Mutating an antibody Fv against a carboxymuconolactone decarboxylase family protein

Charged side chains are costly to bury, because a binder must replace the water it strips from them. This site, on a carboxymuconolactone decarboxylase family protein from Hyphomicrobiales, posed that problem with both signs of charge: its helices and loops presented arginines and lysine as well as acids, among amides and small nonpolar patches. All structures and binding effects here were computed rather than measured, and they may be mistaken.

Target: MAIDLDRIPSTYLQDYHPEVGDSFKAMRQAIATGPLDYETCEYIVIASFAQAGFEEPLKIHVTRMLNRGTPIANVKHAVEVTLGATTPLFAVVRALRWIDEAVAENAKA

Starting Fv: VH: EVKLEESGGGLVQPGGSMKLSCAASGFKFELYILDWVRQSPEKGLEWVAEIDDEYYFYATNYAESVKGRFTISRDDSRSVVYLQMNNLKPEDTGIYYCTGRALYYWGQGTTLTVSS VL: DIVLTQSPASLAVSLGQRATISCRASESVYYNGYNRLNWFQQKAGQPPKFLIYAASELASGVPARFSGSGSGTDFSLIIHPVEEDDTAVYFCQQGKSIHWTFGGGTKLEIK

Predicted starting complex, target first:
């Protein structure tokens, strides 16, 4: 099977090494059975990417939330909530700018 | 430049089957939740079915009136979403719209008529 | 299912004036930080067009003369000033339950 380099990371892994991809999916399915709804889980994950400085996965997850009708302000607030706890000012602002970029990129598509 | 184009509608007898297709372009299809919505004079706008992306395991949901009879599916490599409709009833008659981004994008619709 | 009741069923408004369309939900559509109430415009022979999400947020490209307000169970779509191009049927829709539902529609005519 030819690998499509323009695919999102999870799909790339699934195509490249199916056994590893399948195991990763099974782990995520088990986590998804938890009590928190999808938006709450996504807010936590996006805030974690913001702190870690992981631009690509942050933008992908922001785009998923926007594609389901979540207001941009709510996504930004999830990042802002961590200011002064675990995420320093520069990382919060950097992530807010990445959210703006994801919005602009989504509007073009 | 987002485009959703439905096809496959037509006339079918009660109890029959029909498969609708929706070809999508102008967006990164694999990141989108896709829905079918229908419209009739009698019932107005009705949500029918939805399919999530791979990250959410292609999870599906159906309106109660179609559950067990309709199956939504997608092919991300071809950017197409499908609606397989079995055991059709006259009340399924209407215009079927393909939608994306939680009803933000709409196709032009394809008409299904279920009549003897 | 959450029932959405729109009023009035139809209205005629003079060019340049204010049109107000109401949507009442059988239960609150507020969940997890926002009201899950959207508005759509449908012109004759066309599919619905997305206007407003989260009760008050304008979709891209929608003119500022459209606005949405309300919370919980009571919502309004406001068009001011009304223009001739606004002749259409307007629908509200809730996204709180997994079974999305639509209002019955309100026909707006420019007199």
């Amino acid at each position: 099977m030819a690998i499509d380099l323009d695919r999102i990371p999870s799909t790339y892994l699934q195509d490249y090494h199916p056994e590893v991809g399948d195991s990763f999916k099974a782990m995520r399915q088990a986590i998804a059975t938890g009590p928190l709804d999808y938006e709450t889980c996504e807010y936590i994950v996006i805030a974690s990417f913001a702190q870690a400085g992981f631009e690509e996965p942050l933008k992908i997850h922001v785009t998923r939330m926007l594609n389901r009708g979540t207001p941009i302000a709510n996504v930004k607030h999830a990042v802002e909530v961590t200011l002064g706890a675990t995420t320093p000012l520069f990382a919060v602002v950097r992530a807010l700018r990445w959210i703006d970029e994801a919005v602009a990129e989504n509007a073009k598509a | 430049e987002v485009k959703l184009e439905e096809s496959g509608g037509g006339l079918v007898q009660p109890g029959g089957s029909m498969k609708l297709s929706c070809a999508a372009s102008g967006f990164k299809f694999e990141l989108y939740i896709l829905d079918w919505v229908r419209q009739s004079p009698e019932k107005g706008l009705e949500w029918v079915a939805e399919i999530d992306d791979e990250y959410y395991f292609y999870a599906t949901n159906y309106a109660e009136s179609v559950k067990g009879r309709f199956t939504i599916s997608r092919d991300d490599s071809r950017s197409v979403v499908y609606l397989q409709m079995n055991n059709l009833k006259p009340e399924d008659t209407g215009i079927y719209y393909c939608t994306g981004r939680a009803l933000y994008y709409w196709g032009q619709g394809t008409t299904l008529t279920v009549s003897s | 299912d959450i029932v959405l009741t729109q009023s009035p069923a139809s209205l005629a408004v003079s060019l340049g004036q204010r049109a107000t369309i109401s949507c009442r939900a059988s239960e609150s559509v507020y969940y997890n930080g926002y009201n899950r109430l959207n508005w759509f415009q449908q012109k004759a022979g066309q599919p619905p067009k997305f206007l407003i999400y989260a009760a008050s947020e304008l979709a891209s490209g929608v003119p500022a003369r459209f606005s949405g307000s309300g919370s919980g169970t009571d919502f309004s779509l406001i068009i001011h000033p009304v223009e001739e191009d606004d002749t259409a049927v307007y629908f509200c829709q809730q996204g709180k339950s997994i079974h999305w539902t639509f209002g019955g529609g309100t026909k707006l005519e420019i007199k």

Numbering is sequential along each chain. Antibody residues are labelled heavy or light, and unlabelled residues belong to the target. At the start, heavy CDR-H2 faced K25, R28, R64 and R68, heavy CDR-H1 and CDR-H3 met around N67, and light CDR-L1 faced D37 and E39. Each mutant was built on, and compared with, the best design so far, called the incumbent. Mutations came in groups, so any reason assigned to one of them is an inference.

1. Heavy Y32R + I33Q + Y56M with light Y34N was expected to reduce affinity. Heavy R32 hydrogen-bonded to N67 and N106, and heavy Q33 to R68. However, removing the tyrosines at heavy 56 and light 34 cost their hydrogen bonds to E42 and E39. The pose shifted, and heavy Y55 lost its hold on R28. The new polar contacts apparently did not repay these losses.

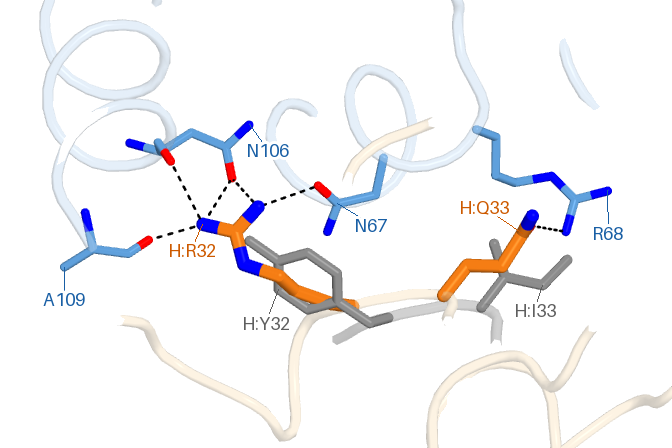
Heavy Y32R + I33Q near N67, R68 and N106, with old side chains gray, new ones orange and target residues blue. These views use one predicted model apiece and draw its polar contacts as dashes; the text follows the consensus of the predictions, so the two can differ.

2. Heavy Y32N + E54D + F57W with light N32G was expected to enhance affinity, and became the incumbent. In CDR-H2, heavy W57 lay across R28, Q29 and A32, where the phenylalanine had covered K25, R28 and Q29. Its broader ring plausibly suited the nonpolar stems of this helical face. Heavy D54 kept the salt bridge to K25. Heavy N32 gave up a hydrogen bond to N106, and light G32 those to D37 and T40, so these bonds seemed dispensable.

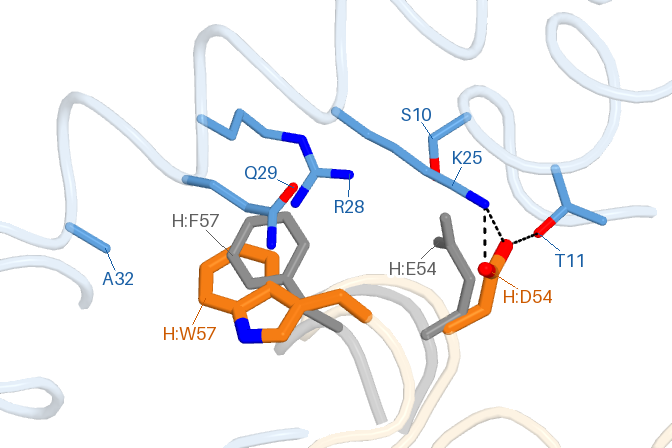
Heavy F57W + E54D beside K25, R28, Q29 and A32.

3. For heavy G26F + D52W + Y55E, the expectation was reduced affinity. Heavy E55 formed salt bridges with R28 and R64, but lacked the tyrosine's contact with H61 and its backbone hydrogen bond to R28. Heavy W52 rested against Y38 and R68 in place of a salt bridge to R68, while heavy F26 found no lasting partner. Matching charge at heavy 55 may have been a poor substitute for a ring.

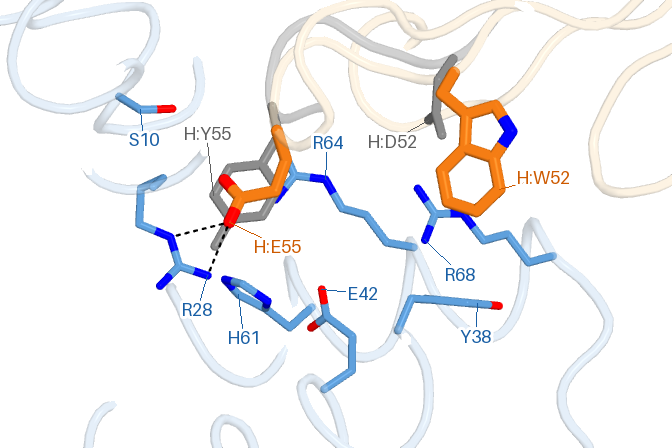
Heavy Y55E + D52W among R28, Y38, H61, R64 and R68.

4. Heavy F27L + D52G + Y55V with light R36Y was expected to reduce affinity sharply. No reliable complex emerged, so the new contacts were unknown. The mutations removed the charges that had paired with R68 and E39, together with the ring beside R28, H61 and R64, perhaps weakening both chains' hold at once.

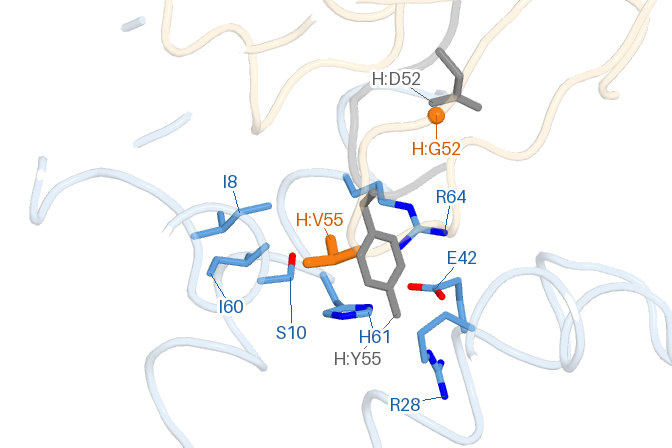
Heavy Y55V + D52G near R28, H61 and R64.

5. Heavy Y55N + A102Y with light G33N + R36H was expected to lower affinity greatly. Heavy N55 kept only R64 of the tyrosine's partners, and light H36 lost the salt bridge to E39, probably because histidine is shorter and mostly neutral. Heavy Y102, in CDR-H3, added contact with G69, and light N33 still only grazed N74.

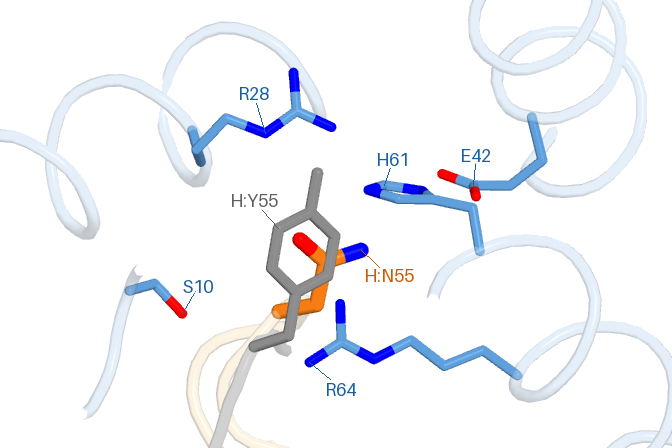
Heavy Y55N beside R28, H61 and R64.

6. Reduced affinity was expected from heavy F27L + A102V with light G33A. Heavy V102 still leaned on R68 but lost the alanine's backbone-to-backbone hydrogen bond with N67. Valine branches close to the main chain and may have hindered that approach, since the larger tyrosine had preserved the bond. The other positions remained marginal contacts.

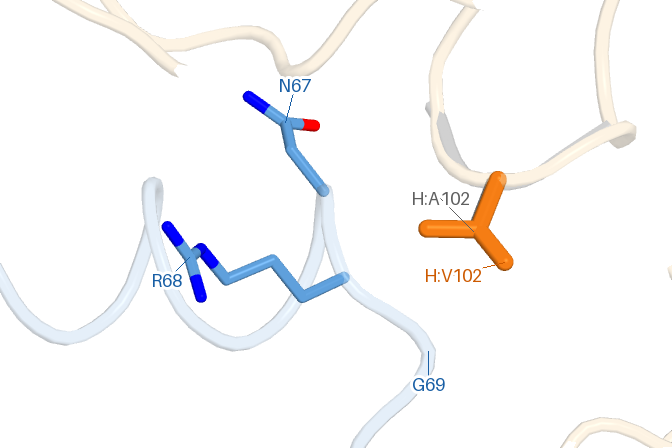
Heavy A102V next to N67, R68 and G69.

7. With heavy I33D + D53W + Y55Q, affinity was expected to fall steeply. The complex could not be modelled with confidence. Heavy D53 had bridged R64 and R68, which tryptophan could not do by charge, and the ring at heavy 55 was gone again. Heavy D33 also put a charge at a formerly hydrophobic position that scarcely reached the target.

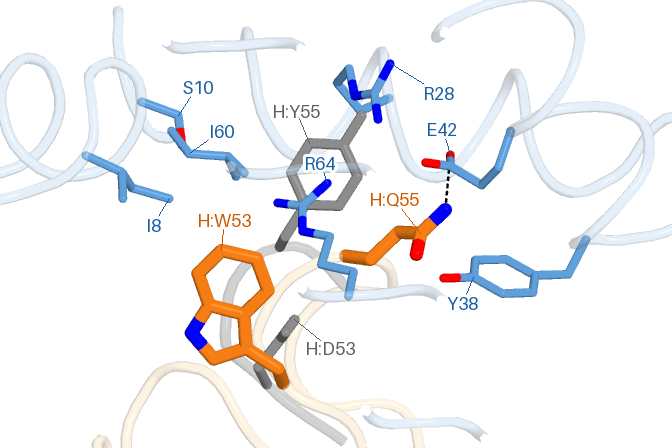
Heavy Y55Q + D53W near R28, Y38 and R64.

8. Heavy E30I + D53E with light Y31S was expected to enhance affinity, and took over as the incumbent. The longer heavy E53 lay along R64 as well as pairing with its charge, although the bridge to R68 was absent in this model. Heavy Y55 gained contact with S10, and heavy W57 with K25, suggesting a snugger CDR-H2. Heavy I30 only brushed I8, and light S31 gave up the tyrosine's contacts with D37.

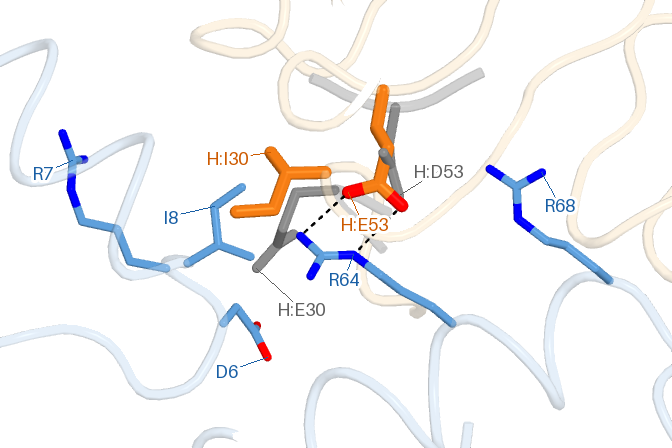
Heavy D53E + E30I near I8, R64 and R68.

9. A large reduction in affinity was expected for heavy G26S + L31P with light Y34W + R36Q. Light W34 spread over E39, G69, T70 and P71, but neutral light Q36 lost the salt bridge to E39. In CDR-H1, heavy P31 kept its backbone bond to N67 while exchanging the leucine's contacts with I8 and R64 for T63. The pose moved, and the wider aromatic coverage apparently could not compensate.

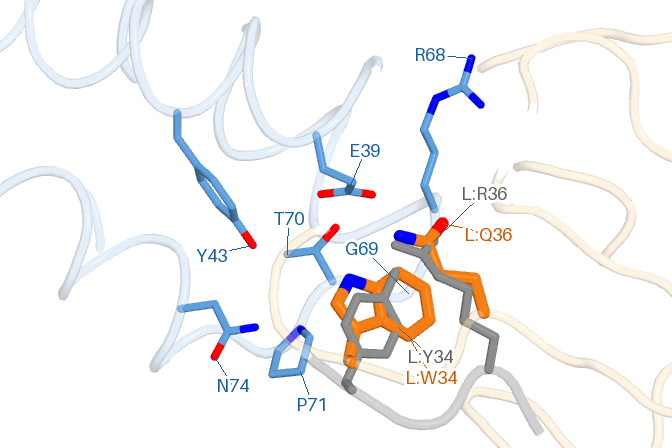
Light Y34W + R36Q facing E39, G69, T70 and P71.

10. Heavy D52E with light Y34F + R36K was expected to enhance affinity, making it the new incumbent. Heavy E52 and light K36 preserved the salt bridges to R68 and E39. Light F34 lost the hydroxyl that had bonded to E39, but extended its coverage from E39 and P71 to G69 and T70. Heavy L31 and light G32 gained backbone hydrogen bonds to R68 and D37, while heavy Y56 switched its hydrogen bond from E42 to Y38. These conservative changes seemed to refine the fit while keeping the charges paired.

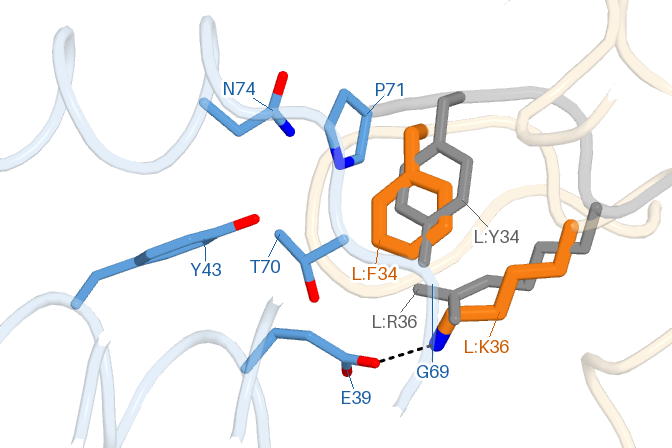
Light Y34F + R36K beside E39, G69, T70 and P71.

11. Heavy I33Y + E53T with light G32R was expected to reduce affinity severely, and yielded no dependable binding geometry. Heavy T53 removed the acid that paired with R64 and, in the incumbent's model, R68. Arginine at light 32 might have seemed a match for D37, but the glycine had bonded to D37 and Y43 through its backbone, a close approach that bulk could have disturbed.

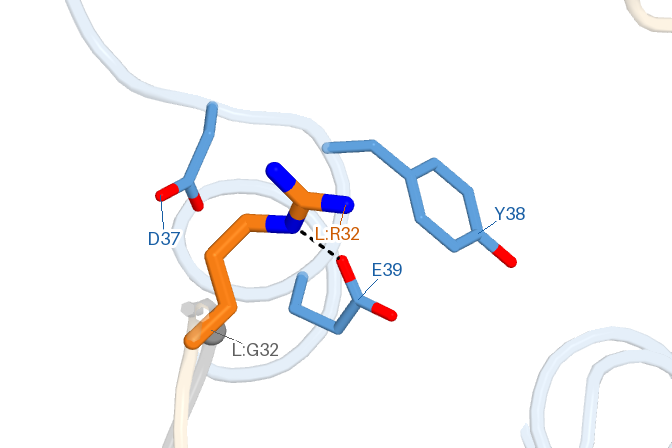
Light G32R near D37, Y38 and E39.

12. Heavy E52W + W57S with light G32K + F34K was expected to bring a major loss of affinity. The model could not place this Fv with confidence. The mutant lacked the acid at heavy 52 facing R68, and the rings that had covered the K25 to A32 helix and the G69 to P71 loop. Extra lysines near the target's acids apparently offered no rescue.

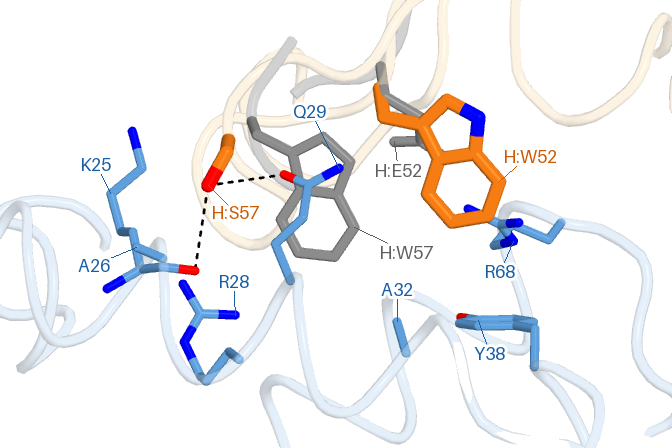
Heavy W57S + E52W near K25, R28, Q29, A32 and R68.

13. For heavy N32W with light G33L + Y53V, much reduced affinity was expected. Heavy W32 hardly met N67, against which the asparagine had rested. Nearby, heavy L31 lost its contact with R64 and its backbone bond to R68, and heavy K28 lost a salt bridge to E105, suggesting a disturbed CDR-H1. Light L33 added contact with Y43 and kept the backbone bond to N74, while framework residue light V53 stayed peripheral.

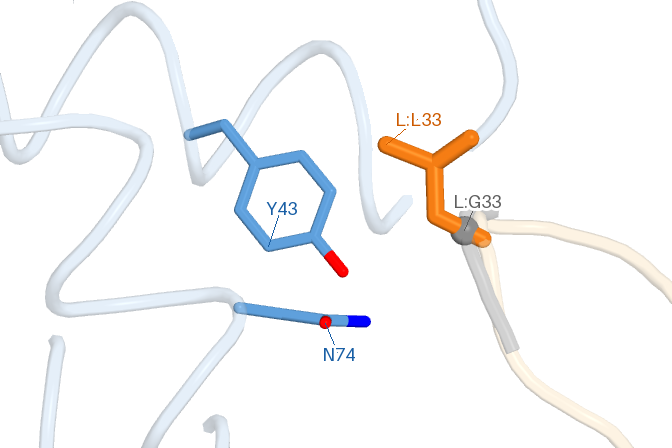
Light G33L beside Y43 and N74.

14. Heavy R101H with light G32S + K36Y was expected to reduce affinity substantially. Heavy H101 retained N67 and added a hydrogen bond to the L66 backbone, and light S32 bonded to D37, Y43 and N74. Light Y36, however, offered E39 a neutral hydrogen bond in place of a salt bridge, and light F34 lost G69. The missing charge was a plausible cause, despite the added hydrogen bonds.

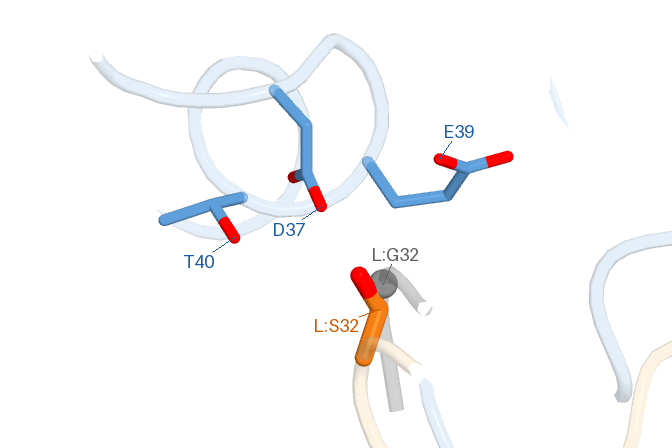
Light G32S near D37, E39 and T40.

15. Heavy E52D + D54E with light G32N + F34Y, all returns to starting residues, was expected to reduce affinity. The heavy acids kept their salt bridges. Light N32 bonded to D37, E39 and T40, and light Y34 regained its bond to E39 but left G69 and T70. Heavy L31 lost its backbone bond to R68. Close fit appeared to matter more than additional side-chain hydrogen bonds.

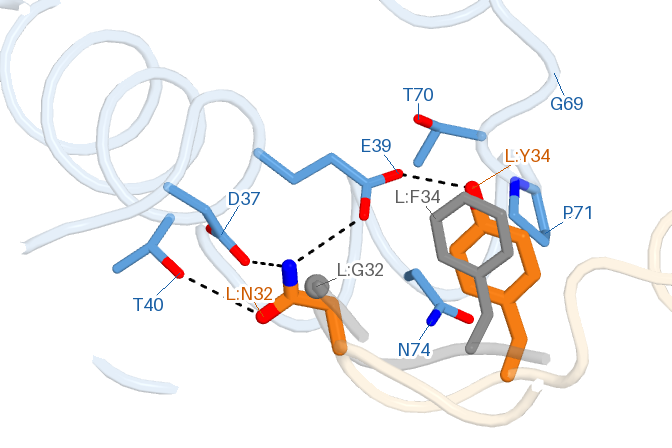
Light F34Y + G32N among D37, E39, T40 and P71.

16. Heavy N32D + Y56W with light G32H + K36R was expected to cut affinity considerably. Heavy W56 touched Y38 and E42, losing the tyrosine's hydrogen bond to Y38 and its contacts with R64 and R68. Heavy D32 had little contact with N67, and light H32 bonded to D37 and E39 in place of the glycine's backbone bonds. Light R36 kept the salt bridge to E39, so that pairing alone did not suffice.

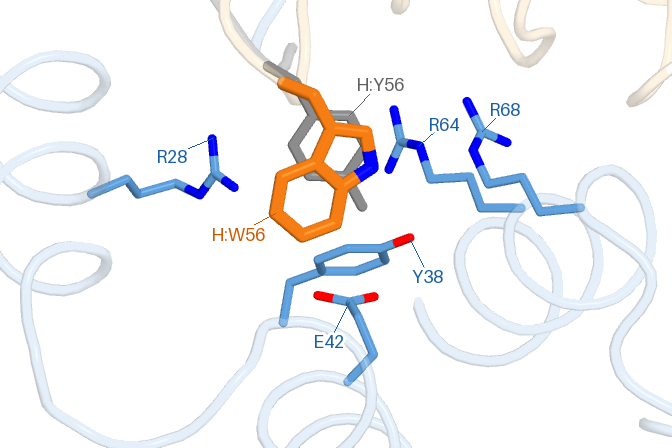
Heavy Y56W among Y38, E42, R64 and R68.

17. From heavy G26S + L31R + N32G with light Y53T, a steep reduction in affinity was expected. Heavy L31 had nestled against L5 and R64, with backbone bonds to N67 and R68, whereas the arginine held only the D6 backbone. Heavy G32 let go of N67, heavy K28 and I30 lost L5, and the salt bridge to E105 disappeared. CDR-H1 seemed to have lost most of its footing.

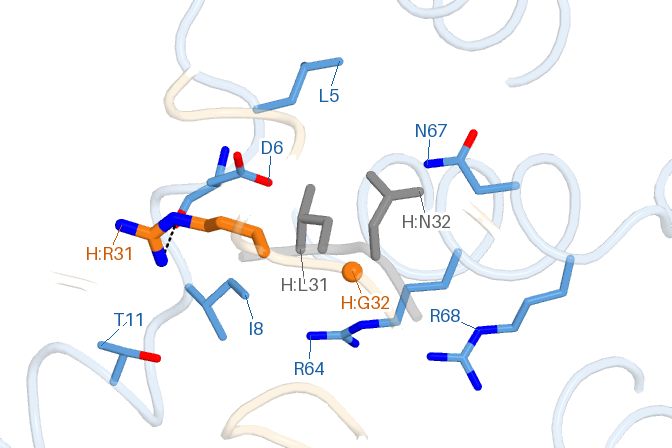
Heavy L31R + N32G near L5, D6, R64, N67 and R68.

18. Heavy I30S + I33Q + Y55R + R101T was expected to reduce affinity. Heavy R55 gave up the ring's contacts and brought a positive charge close to R64, probably a repulsive arrangement. Heavy S30 lost contact with L5, and heavy T101 lost the hydrogen bond to N67. Heavy Q33 bonded to R68, but again without a net benefit to the mutant.

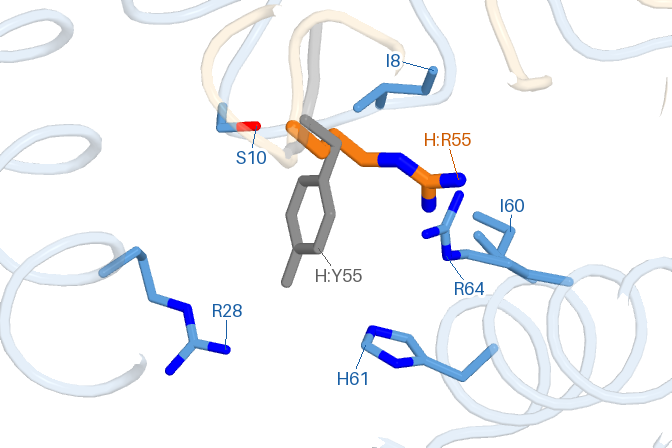
Heavy Y55R near S10, R28, H61 and R64.

The best design overall was mutant 10, which carried heavy E30I + Y32N + D52E + D53E + E54D + F57W and light Y31S + N32G + Y34F + R36K. Its interface was modelled with confidence, and it was expected to enhance affinity greatly over the starting Fv.

Final Fv: VH: EVKLEESGGGLVQPGGSMKLSCAASGFKFILNILDWVRQSPEKGLEWVAEIEEDYYWYATNYAESVKGRFTISRDDSRSVVYLQMNNLKPEDTGIYYCTGRALYYWGQGTTLTVSS VL: DIVLTQSPASLAVSLGQRATISCRASESVYSGGFNKLNWFQQKAGQPPKFLIYAASELASGVPARFSGSGSGTDFSLIIHPVEEDDTAVYFCQQGKSIHWTFGGGTKLEIK

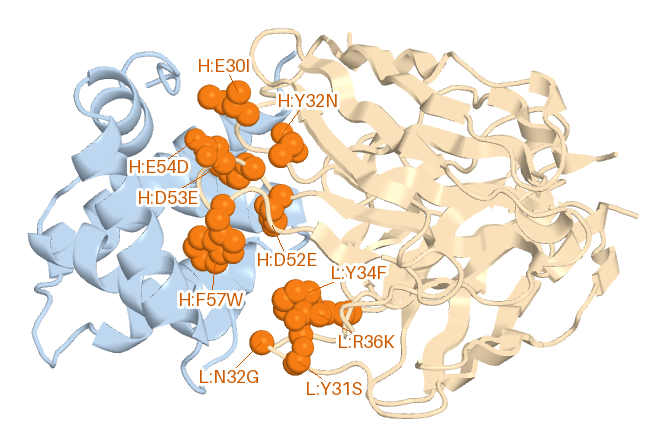
The final complex, with the target pale blue, the Fv pale orange and side chains that differ from the start as orange spheres.

Although no mutation was tested alone, the predictions favored charges matched to each side of the site. Acids at heavy 52, 53 and 54 paired with R68, R64 and K25, best as glutamate, glutamate and aspartate. A cation at light 36, lysine in the best design, paired with E39, and heavy K28 paired with E105.

They also favored particular rings: heavy Y55 against S10, R28, H61 and R64; heavy Y56 against Y38, R64 and R68; heavy W57 across the K25 to A32 helix; and light F34 over E39 and the G69 to P71 loop. Aliphatic heavy I30 and L31 suited L5, while heavy N32 and R101 held N67. Small residues were preferred at heavy 102 and at light 32 and 33, where glycines bonded to the target through their backbones.

The predictions disfavored replacing heavy Y55, neutralizing heavy 52, heavy 53 or light 36, and adding side chains to those glycines. Every mutant that altered heavy I33 also ranked lower, though its sparse contacts did not explain why. Overall, the models favored paired charges and well-seated rings over extra hydrogen bonds gained at their expense.